# Side-chain replacements in an antibody Fv against a Rieske domain protein

How can an antibody cover a surface where carboxylates lie beside exposed hydrophobic side chains? Acidic groups need water or polar partners, while their nonpolar neighbours favor burial. That is the problem posed by this site on a Rieske domain-containing protein from Flavobacteriaceae. Every structure and binding outcome here is computed, and none has been measured.

Target sequence: MKKLIFFFSLLGILTACSNDDNVNQNPNLLDVNVNYFVDMNLPQFNALNFPSNPVYIGNQGNGGIYVMNTGPNQFVAWDAADPNHPFTNECPTMELDGIQVTCACEGNTYELFTGNFMESENELQYTLWAYRVTVNGNNTLQITN

Starting Fv: VH: EVQLVQSGPELKKPGASVKVSCKASGYTSTTYAINWVRQAPGQGLEWMGWILTKTGRTTYADDFKGRFVFSLDTSVSTAYLQISSLKAEDTAVYYCERSQNYGNWGQGTLVTVSS VL: DIQVTQSPSSLSASVGDRVTITCITSTDVFILLNWYQQKPGKVPKLLISGIPGLRPGVPSRFSGSGSGTDFTLTISSLQPEDVATYYCLQNYSKPKTFGQGTKVEIK

This is the structural model for those sequences.
């Protein structure tokens, strides 16, 4: 009786550990190589010197990338494709409104500080697809997978 | 650098309809939602709803479901607000707004409804 | 709908005074609260987008603070050009909701 409970407990622990290894397990998006240099002294990117001012980078990742200053030397970068359905011409790059993005197909809405979903007509499984941001100094960034 | 230019003031009688235009000009690098905001004379700001420019998907605040219709003509980069069955209480300035990095507001359209 | 209660509805202060305006939301809106300035006869102007997001070109005497449900706009030293009505807006959920506005005047 006690040994059966012990075996089930051990098996449960192993299953939980497997779930932690599923980074980038989004079936809707491609793990596209991203290695993008940002110079915030340029007019295109100078908004990144101010918090809560997202900038769109086209032709990167699945739907492009939204990058945003979140505080002193702190930045986030998100794929601009809705992570909860395939990226298609019918469901294009999400539309920006302040620090939120909304899928024009289904109205899925996410906030750009943490990438969490906010509003949806459907049950959502995935938050925004994140990219790493490295602050290089000289008012520049590197955005990578 | 992007400007939202709205149509001119309108004087209407109760029961008529009006269509306010909001044209985006200048550089447009990404897709932004277009918000509509009402301000009655001497009153505060009131969010009416928005329209997503890629698909025309709309969301209306409860007080604006029915007589108020947002639409798009993407061929001329223009959003529209149509108000049907106008009432005196619809007298207000109507703004379009796009929440890009610096916030863009149209100059406002005064709609006056009087007998 | 998220209700936003803005206070005071009006205030009168001297040049150089510290002025505070508060907004309280009926539910947690995280940091998604904006502040607008509307001078008489003008269109609204965005001052702050999110709490840390002072807009470029906005004087540094303006600051926003708070998160969750309690938010404050501060003008550290009131200037004559700051005479306006100020509005907050919760941008967390739709419908977006404005505060009632605060009219700021010089004594």
């Amino acid at each position: 009786m006690k040994k059966l409970i012990f075996f089930f407990s051990l098996l449960g622990i192993l299953t939980a550990c497997s779930n932690d290894d599923n980074v980038n397990q989004n079936p809707n998006l491609l793990d596209v190589n991203v290695n993008y240099f940002v110079d915030m002294n340029l007019p295109q990117f100078n908004a990144l010197n101010f918090p809560s001012n997202p900038v769109y980078i086209g032709n990167q990742g699945n739907g492009g990338i939204y990058v945003m200053n979140t505080g002193p030397n702190q930045f986030v970068a998100w794929d601009a494709a809705d992570p909860n359905h395939p990226f298609t011409n019918e469901c294009p790059t999400m539309e920006l409104d302040g620090i939120q993005v909304t899928c024009a197909c289904e109205g899925n809405t996410y906030e750009l500080f943490t990438g969490n979903f906010m509003e949806s007509e459907n049950e959502l499984q995935y938050t925004l697809w994140a990219y790493r941001v490295t602050v290089n100094g000289n008012n520049t960034l590197q955005i990578t997978n | 650098e992007v400007q939202l230019v709205q149509s001119g003031p309108e004087l209407k009688k109760p029961g008529a309809s009006v269509k306010v235009s909001c044209k985006a000009s200048g550089y447009t690098s990404t897709t932004y939602a277009i918000n509509w905001v009402r301000q009655a004379p001497g009153q505060g700001l009131e969010w009416m709803g928005w329209i997503l420019t890629k698909t025309g998907r709309t969301t209306y605040a409860d007080d604006f479901k029915g007589r108020f219709v947002f639409s798009l003509d993407t061929s001329v980069s223009t959003a529209y607000l149509q108000i049907s069955s106008l009432k005196a209480e619809d007298t207000a300035v109507y703004y379009c707004e796009r929440s890009q990095n610096y916030g863009n507001w149209g100059q406002g359209t005064l709609v006056t409804v009087s007998s | 709908d998220i209700q936003v209660t803005q206070s005071p509805s009006s205030l009168s202060a001297s040049v150089g005074d510290r002025v505070t305006i508060t907004c309280i939301t009926s539910t947690d809106v995280f940091i998604l609260l904006n502040w607008y300035q509307q001078k008489p006869g003008k269109v609204p102007k965005l001052l702050i987008s999110g709490i840390p997001g002072l807009r470029p070109g906005v004087p540094s005497r303006f600051s926003g603070s708070g998160s969750g449900t309690d938010f404050t706009l501060t003008i550290s030293s009131l200037q004559p050009e700051d005479v306006a009505t100020y509005y907050c807006l919760q941008n967390y959920s739709k419908p977006k909701t404005f505060g009632q506005g605060t009219k700021v005047e010089i004594k």

Numbering runs sequentially along each chain and follows no antibody scheme. Each mutant is compared with the template, meaning the best design so far.

In the starting model, heavy-chain CDR-H1 and CDR-H2 lie against the target's Glu95, Leu96 and Asp97, while light-chain CDR-L1 covers the target's Ile99, Phe113 and Met118.

## Light-chain Ile31 to Thr

Where light-chain Ile31 is changed to Thr, predicted affinity falls steeply. In the template, this CDR-L1 isoleucine rests against the target's Phe113, but the mutant yields no reliable model of the complex. Threonine keeps the branched shape while being smaller and more polar, so it probably makes a poorer partner for the aromatic ring.

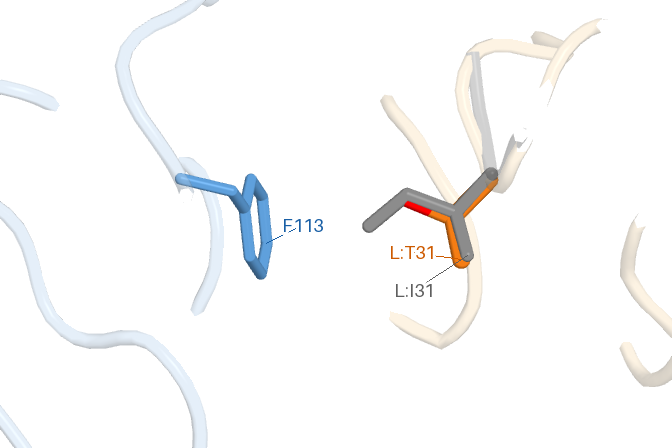
Light-chain Ile31 to Thr, overlaid on the template's pose near target Phe113, with the old side chain gray, the new one orange and target residues blue. Throughout, dashed lines are the polar contacts of just the one model drawn; the discussion ignores those that don't recur across predictions.

## Heavy-chain Thr31 to Leu

Changing heavy-chain Thr31 to Leu raises predicted affinity. Both residues form a backbone-to-backbone hydrogen bond from CDR-H1 to the target's Leu96. Threonine lies against the target's Glu95, whereas leucine reaches its Tyr56 and Thr93. The longer aliphatic side chain likely finds better nonpolar contact there without disturbing the backbone pairing. This mutant becomes the template.

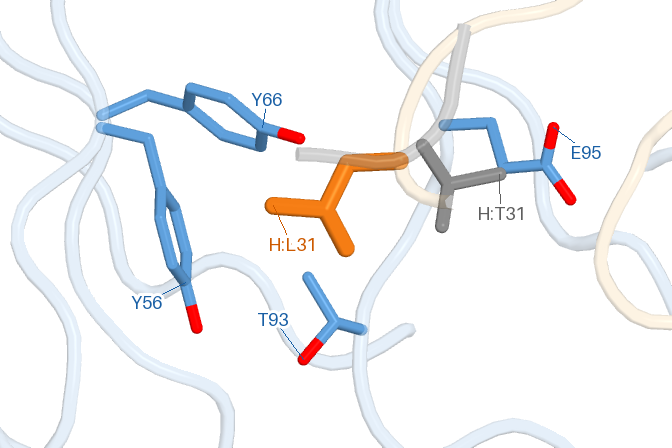
Heavy-chain Thr31 to Leu, with target Tyr56, Tyr66, Thr93 and Glu95.

## Heavy-chain Leu31 to Tyr

After heavy-chain Leu31 is changed to Tyr, the modelled interface is plausibly far less stable. No dependable pose emerges to compare with leucine's contacts at target Tyr56, Thr93 and Leu96. A long, rigid phenol may not fit a space that accepts threonine and suits leucine, so Leu31 stays.

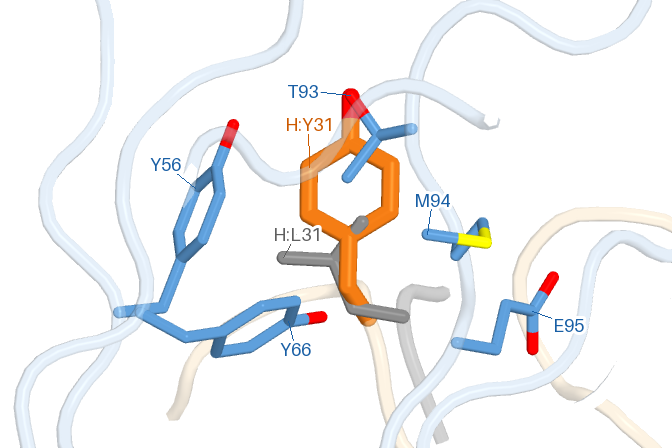
Heavy-chain Leu31 to Tyr, with target Tyr56, Tyr66, Thr93, Met94 and Glu95.

## Heavy-chain Leu52 to Gln

Between the template and the heavy-chain Leu52 to Gln mutant, the better predicted binder is the template, by a wide margin. This CDR-H2 leucine nestles against the target's Glu95, Thr102 and Ala104. The mutant's placement is too uncertain to interpret, but an amide is presumably costly to bury against the methyl groups of threonine and alanine.

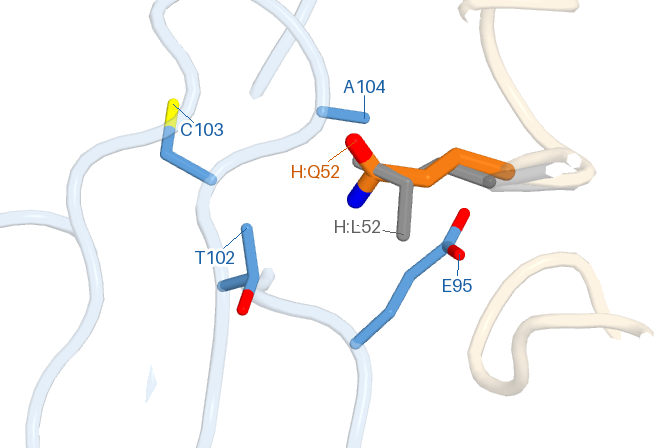
Heavy-chain Leu52 to Gln, with target Glu95, Thr102, Cys103 and Ala104.

## Heavy-chain Tyr102 to Arg

With heavy-chain Tyr102 changed to Arg, computed affinity drops sharply. The CDR-H3 tyrosine only grazes the target's Asn46 and Ala47, and the mutant cannot be placed with confidence. Such light contact does not explain so large a loss, though the ring might help support the loop itself.

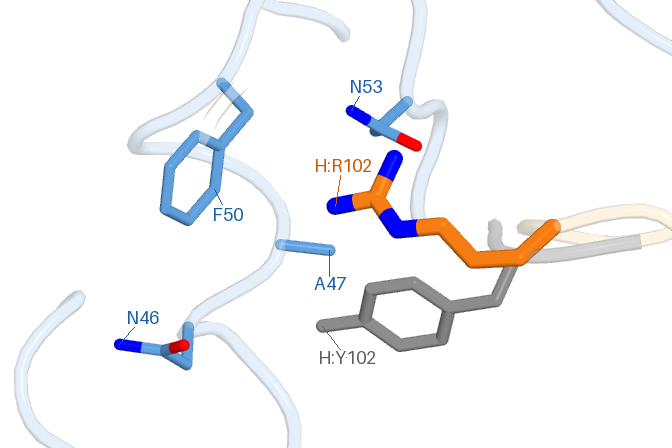
Heavy-chain Tyr102 to Arg, overlaid on the template's pose near target Asn46, Ala47, Phe50 and Asn53.

## Light-chain Arg55 to Gln

The replacement of light-chain Arg55 with Gln lifts predicted affinity. Arginine in CDR-L2 donates a hydrogen bond to the target's Asn53, while glutamine just brushes Asn53 and Pro51. The contacts alone do not account for the gain. One possibility is that a neutral amide is easier to accommodate than a positive charge beside these uncharged residues. Gln55 is carried forward.

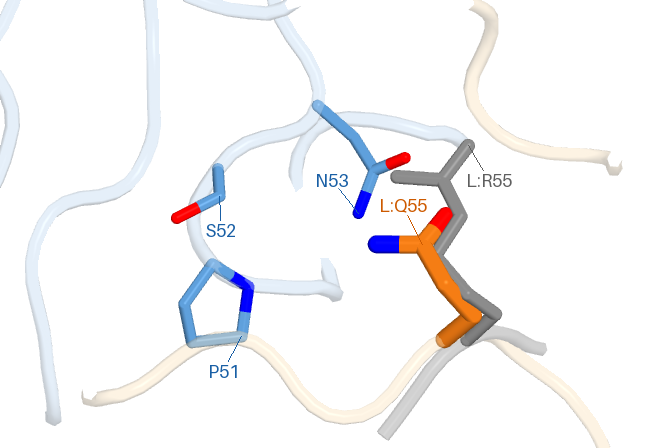
Light-chain Arg55 to Gln, with target Pro51, Ser52 and Asn53.

## Heavy-chain Leu52 to Gln, alongside light-chain Gln55

When heavy-chain Leu52 to Gln is made on the updated template, the interface is again predicted to be much less stable. This time there is a pose to inspect. Glutamine still meets the target's Glu95 and Ala104 but loses Thr102. Nearby, heavy-chain Arg57 gives up its hydrogen bond to the target's Glu106 backbone and its contact with Gly107. Both attempts suggest that this spot needs leucine's nonpolar bulk, and the template keeps it.

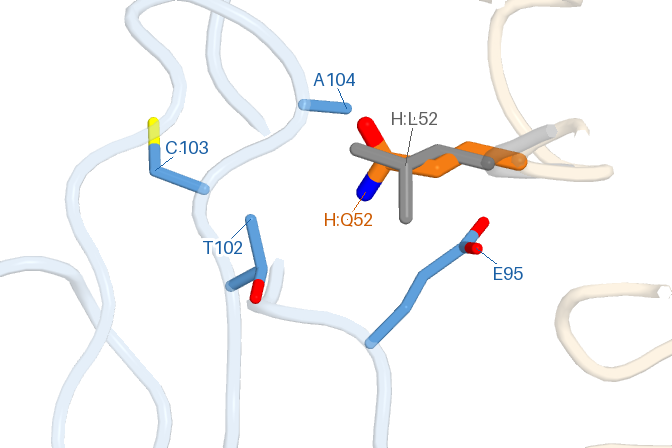
Heavy-chain Leu52 to Gln, with target Glu95, Thr102, Cys103 and Ala104.

## Light-chain Lys96 to Arg

Of the template and the light-chain Lys96 to Arg mutant, the template is expected to bind far better. Either residue forms a salt bridge from CDR-L3 to the target's Asp97, so the contacts leave the loss unexplained. The broad guanidinium group may fit less well around a carboxylate already surrounded by heavy-chain Asn35, Trp50 and Ser99.

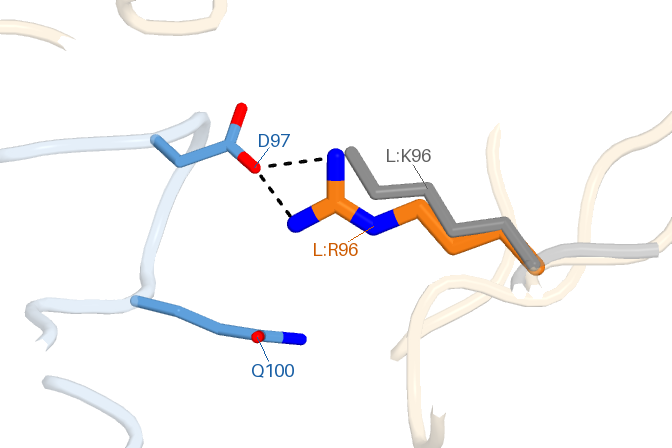
Light-chain Lys96 to Arg, with target Asp97 and Gln100.

## Light-chain Ile31 to Gln

Where light-chain Ile31 becomes Gln, modelled affinity declines heavily. As with threonine, no trustworthy pose remains in place of the one that sets isoleucine against target Phe113. Two polar residues of different lengths now fare badly here, which points to hydrophobic character as the likely requirement.

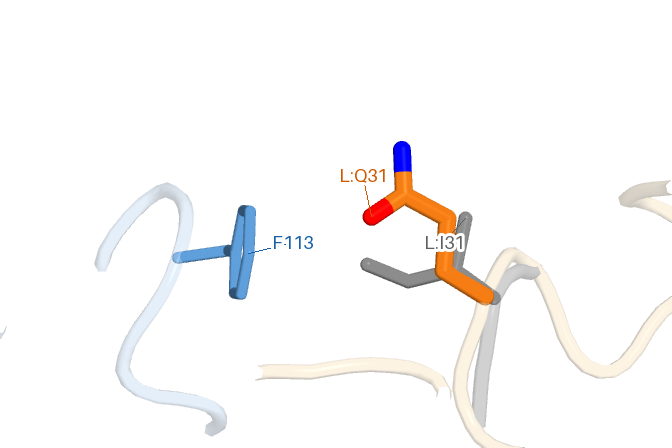
Light-chain Ile31 to Gln, overlaid on the template's pose near target Phe113.

## Light-chain Tyr92 to Lys

Changing light-chain Tyr92 to Lys leaves predicted affinity about the same. The CDR-L3 tyrosine leans on the target's Met118, while lysine makes only glancing contact with Gln100, Met118 and Glu119. Heavy-chain Thr55 and Arg57 also lose hydrogen bonds to the target backbone, and Arg57 leaves target Gly107. Attraction to the acidic surroundings may offset these losses, although lysine forms no salt bridge. The template retains Tyr92.

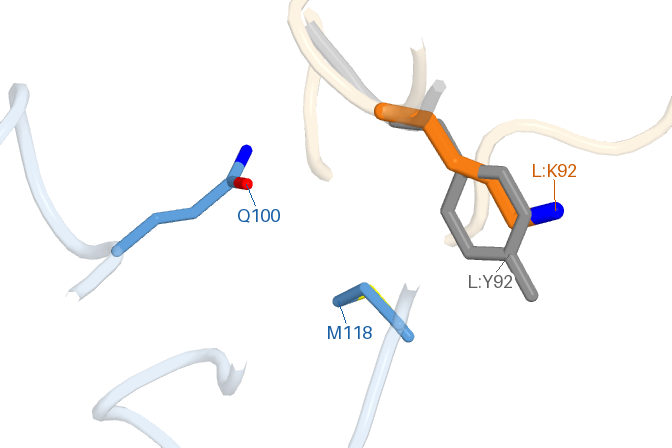
Light-chain Tyr92 to Lys, with target Gln100 and Met118.

## Light-chain Asn91 to Thr

Following light-chain Asn91 to Thr, the computed interface is plausibly more stable. Both residues hydrogen-bond through their backbone to the target's Gln100, so no new contact explains the improvement. Threonine's branched side chain may steady CDR-L3 in a suitable shape. This mutant is the new template.

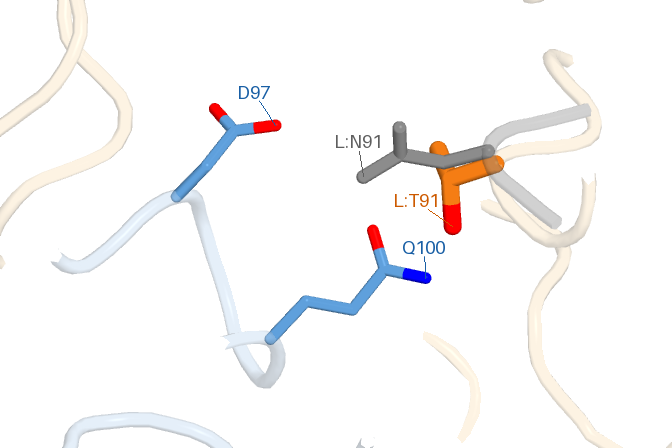
Light-chain Asn91 to Thr, with target Asp97 and Gln100.

## Heavy-chain Asn35 to Phe

Set against the heavy-chain Asn35 to Phe mutant, the template is the much stronger predicted binder. Asparagine in CDR-H1 hydrogen-bonds to the target's Asp97, which phenylalanine scarcely reaches. Heavy-chain Ser99 also loses its bond to that aspartate, and heavy-chain Lys54 leaves target Ala104. There is some compensation: light-chain Leu32 gains contact with target Gln100, and heavy-chain Glu97 no longer sits close to the like-charged Asp97. Still, exchanging a carboxylate's hydrogen-bond donor for a bulky ring appears to cost far more.

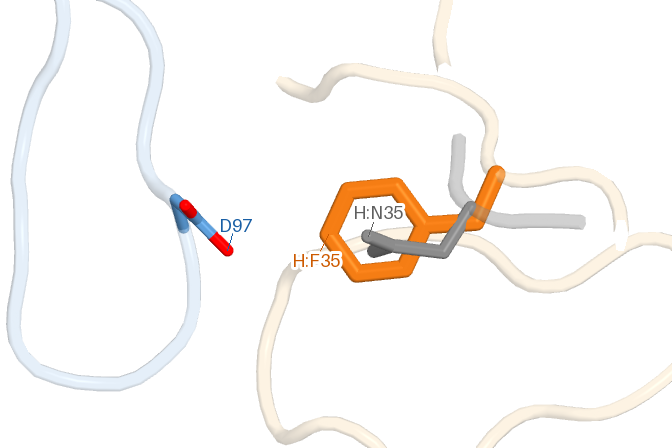
Heavy-chain Asn35 to Phe, with target Asp97.

## Heavy-chain Ala33 to Leu

Once heavy-chain Ala33 is changed to Leu, predicted affinity climbs. This CDR-H1 position keeps its backbone pairing with the target's Leu96, and the larger side chain now lies against Asp97. Heavy-chain Ser99 trades its hydrogen bond to Asp97 for a side-chain bond to the target's Gly98 backbone. Heavy-chain Tyr102 settles onto target Ala47 and light-chain Leu32 onto target Gln100, while heavy-chain Leu31 loses target Thr93. Leucine probably fills space that alanine leaves open, and it joins the template.

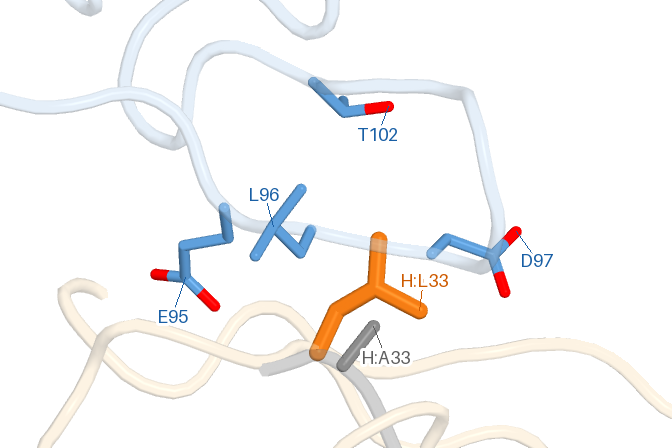
Heavy-chain Ala33 to Leu, with target Glu95, Leu96, Asp97 and Thr102.

## Light-chain Ile51 to His

The light-chain Ile51 to His replacement keeps computed affinity roughly unchanged. Isoleucine in CDR-L2 touches the target's Pro51, Ser52, Thr70, Ile99 and Phe113, whereas histidine retains only Phe113. The thinner contact gives no clear reason for a tie, unless the phenylalanine is the partner that matters most. Ile51 remains in the template.

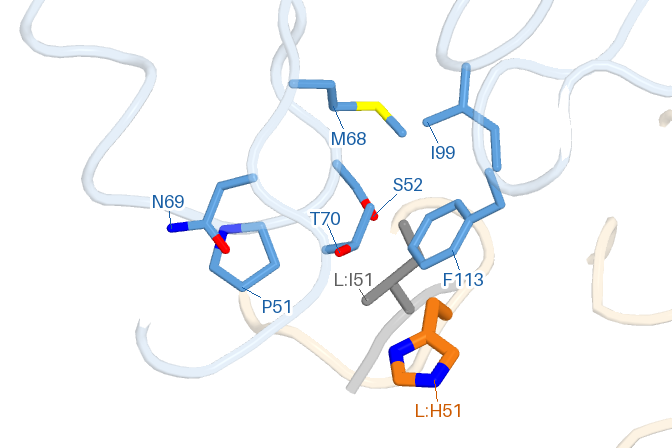
Light-chain Ile51 to His, with target Pro51, Ser52, Met68, Asn69, Thr70, Ile99 and Phe113.

## Heavy-chain Leu33 to Phe

With heavy-chain Leu33 changed to Phe, the modelled interface is plausibly much less stable. The ring contacts the target's Glu95, Leu96, Asp97 and Thr102, but the backbone pairing with Leu96 gives way to a hydrogen bond with Glu95. Heavy-chain Tyr32 loses target Leu96, heavy-chain Trp50 loses target Thr102, and heavy-chain Ser99 reverts to its earlier bonds with target Asp97 and Gly98. Phenylalanine seems to overfill the space that leucine fills, making its extra contacts by displacing neighbours. Leu33 is kept.

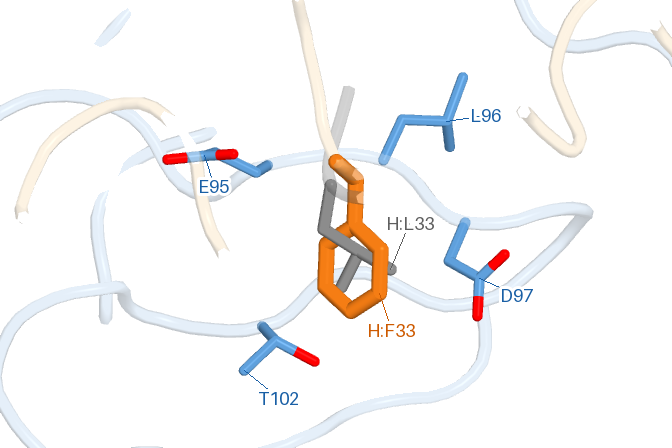
Heavy-chain Leu33 to Phe, with target Glu95, Leu96, Asp97 and Thr102.

## The resulting design

The best design carries heavy-chain Thr31 to Leu and Ala33 to Leu, with light-chain Arg55 to Gln and Asn91 to Thr. It is predicted to bind far better than the starting Fv, and its interface is modelled with confidence. In this model, light-chain Gln55 hydrogen-bonds to the target's Asn53 and Pro51 backbone, and light-chain Thr91 adds a side-chain bond to target Gln100.

Final Fv: VH: EVQLVQSGPELKKPGASVKVSCKASGYTSTLYLINWVRQAPGQGLEWMGWILTKTGRTTYADDFKGRFVFSLDTSVSTAYLQISSLKAEDTAVYYCERSQNYGNWGQGTLVTVSS VL: DIQVTQSPSSLSASVGDRVTITCITSTDVFILLNWYQQKPGKVPKLLISGIPGLQPGVPSRFSGSGSGTDFTLTISSLQPEDVATYYCLQTYSKPKTFGQGTKVEIK

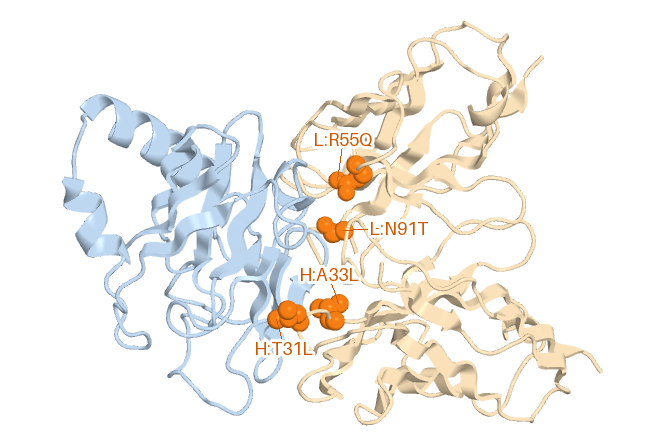
The whole final complex, with the target pale blue, the binder pale orange and side chains that differ from the start shown as orange spheres.

## What this target asks of a binder

The predictions favor medium-sized aliphatic side chains around the target's Glu95 to Asp97 segment. Leucine suits heavy-chain positions 31 and 33, whose backbones pair with target Leu96, and position 52, against target Thr102 and Ala104. On the other side of the site, target Phe113 is best served by isoleucine at light-chain 31.

Target Asp97 appears to need well-fitted polar partners, namely heavy-chain Asn35 and light-chain Lys96. The models also prefer glutamine to arginine at light-chain 55, and threonine to asparagine at light-chain 91. Light-chain 51 and 92 each tolerate the one alternative tried.

The predictions argue against aromatic rings at heavy-chain 31, 33 and 35, polar residues at heavy-chain 52 and light-chain 31, and arginine at light-chain 96 or in place of heavy-chain Tyr102. Even on this acidic surface, they favor close fit and intact backbone pairing over added charge or bulk.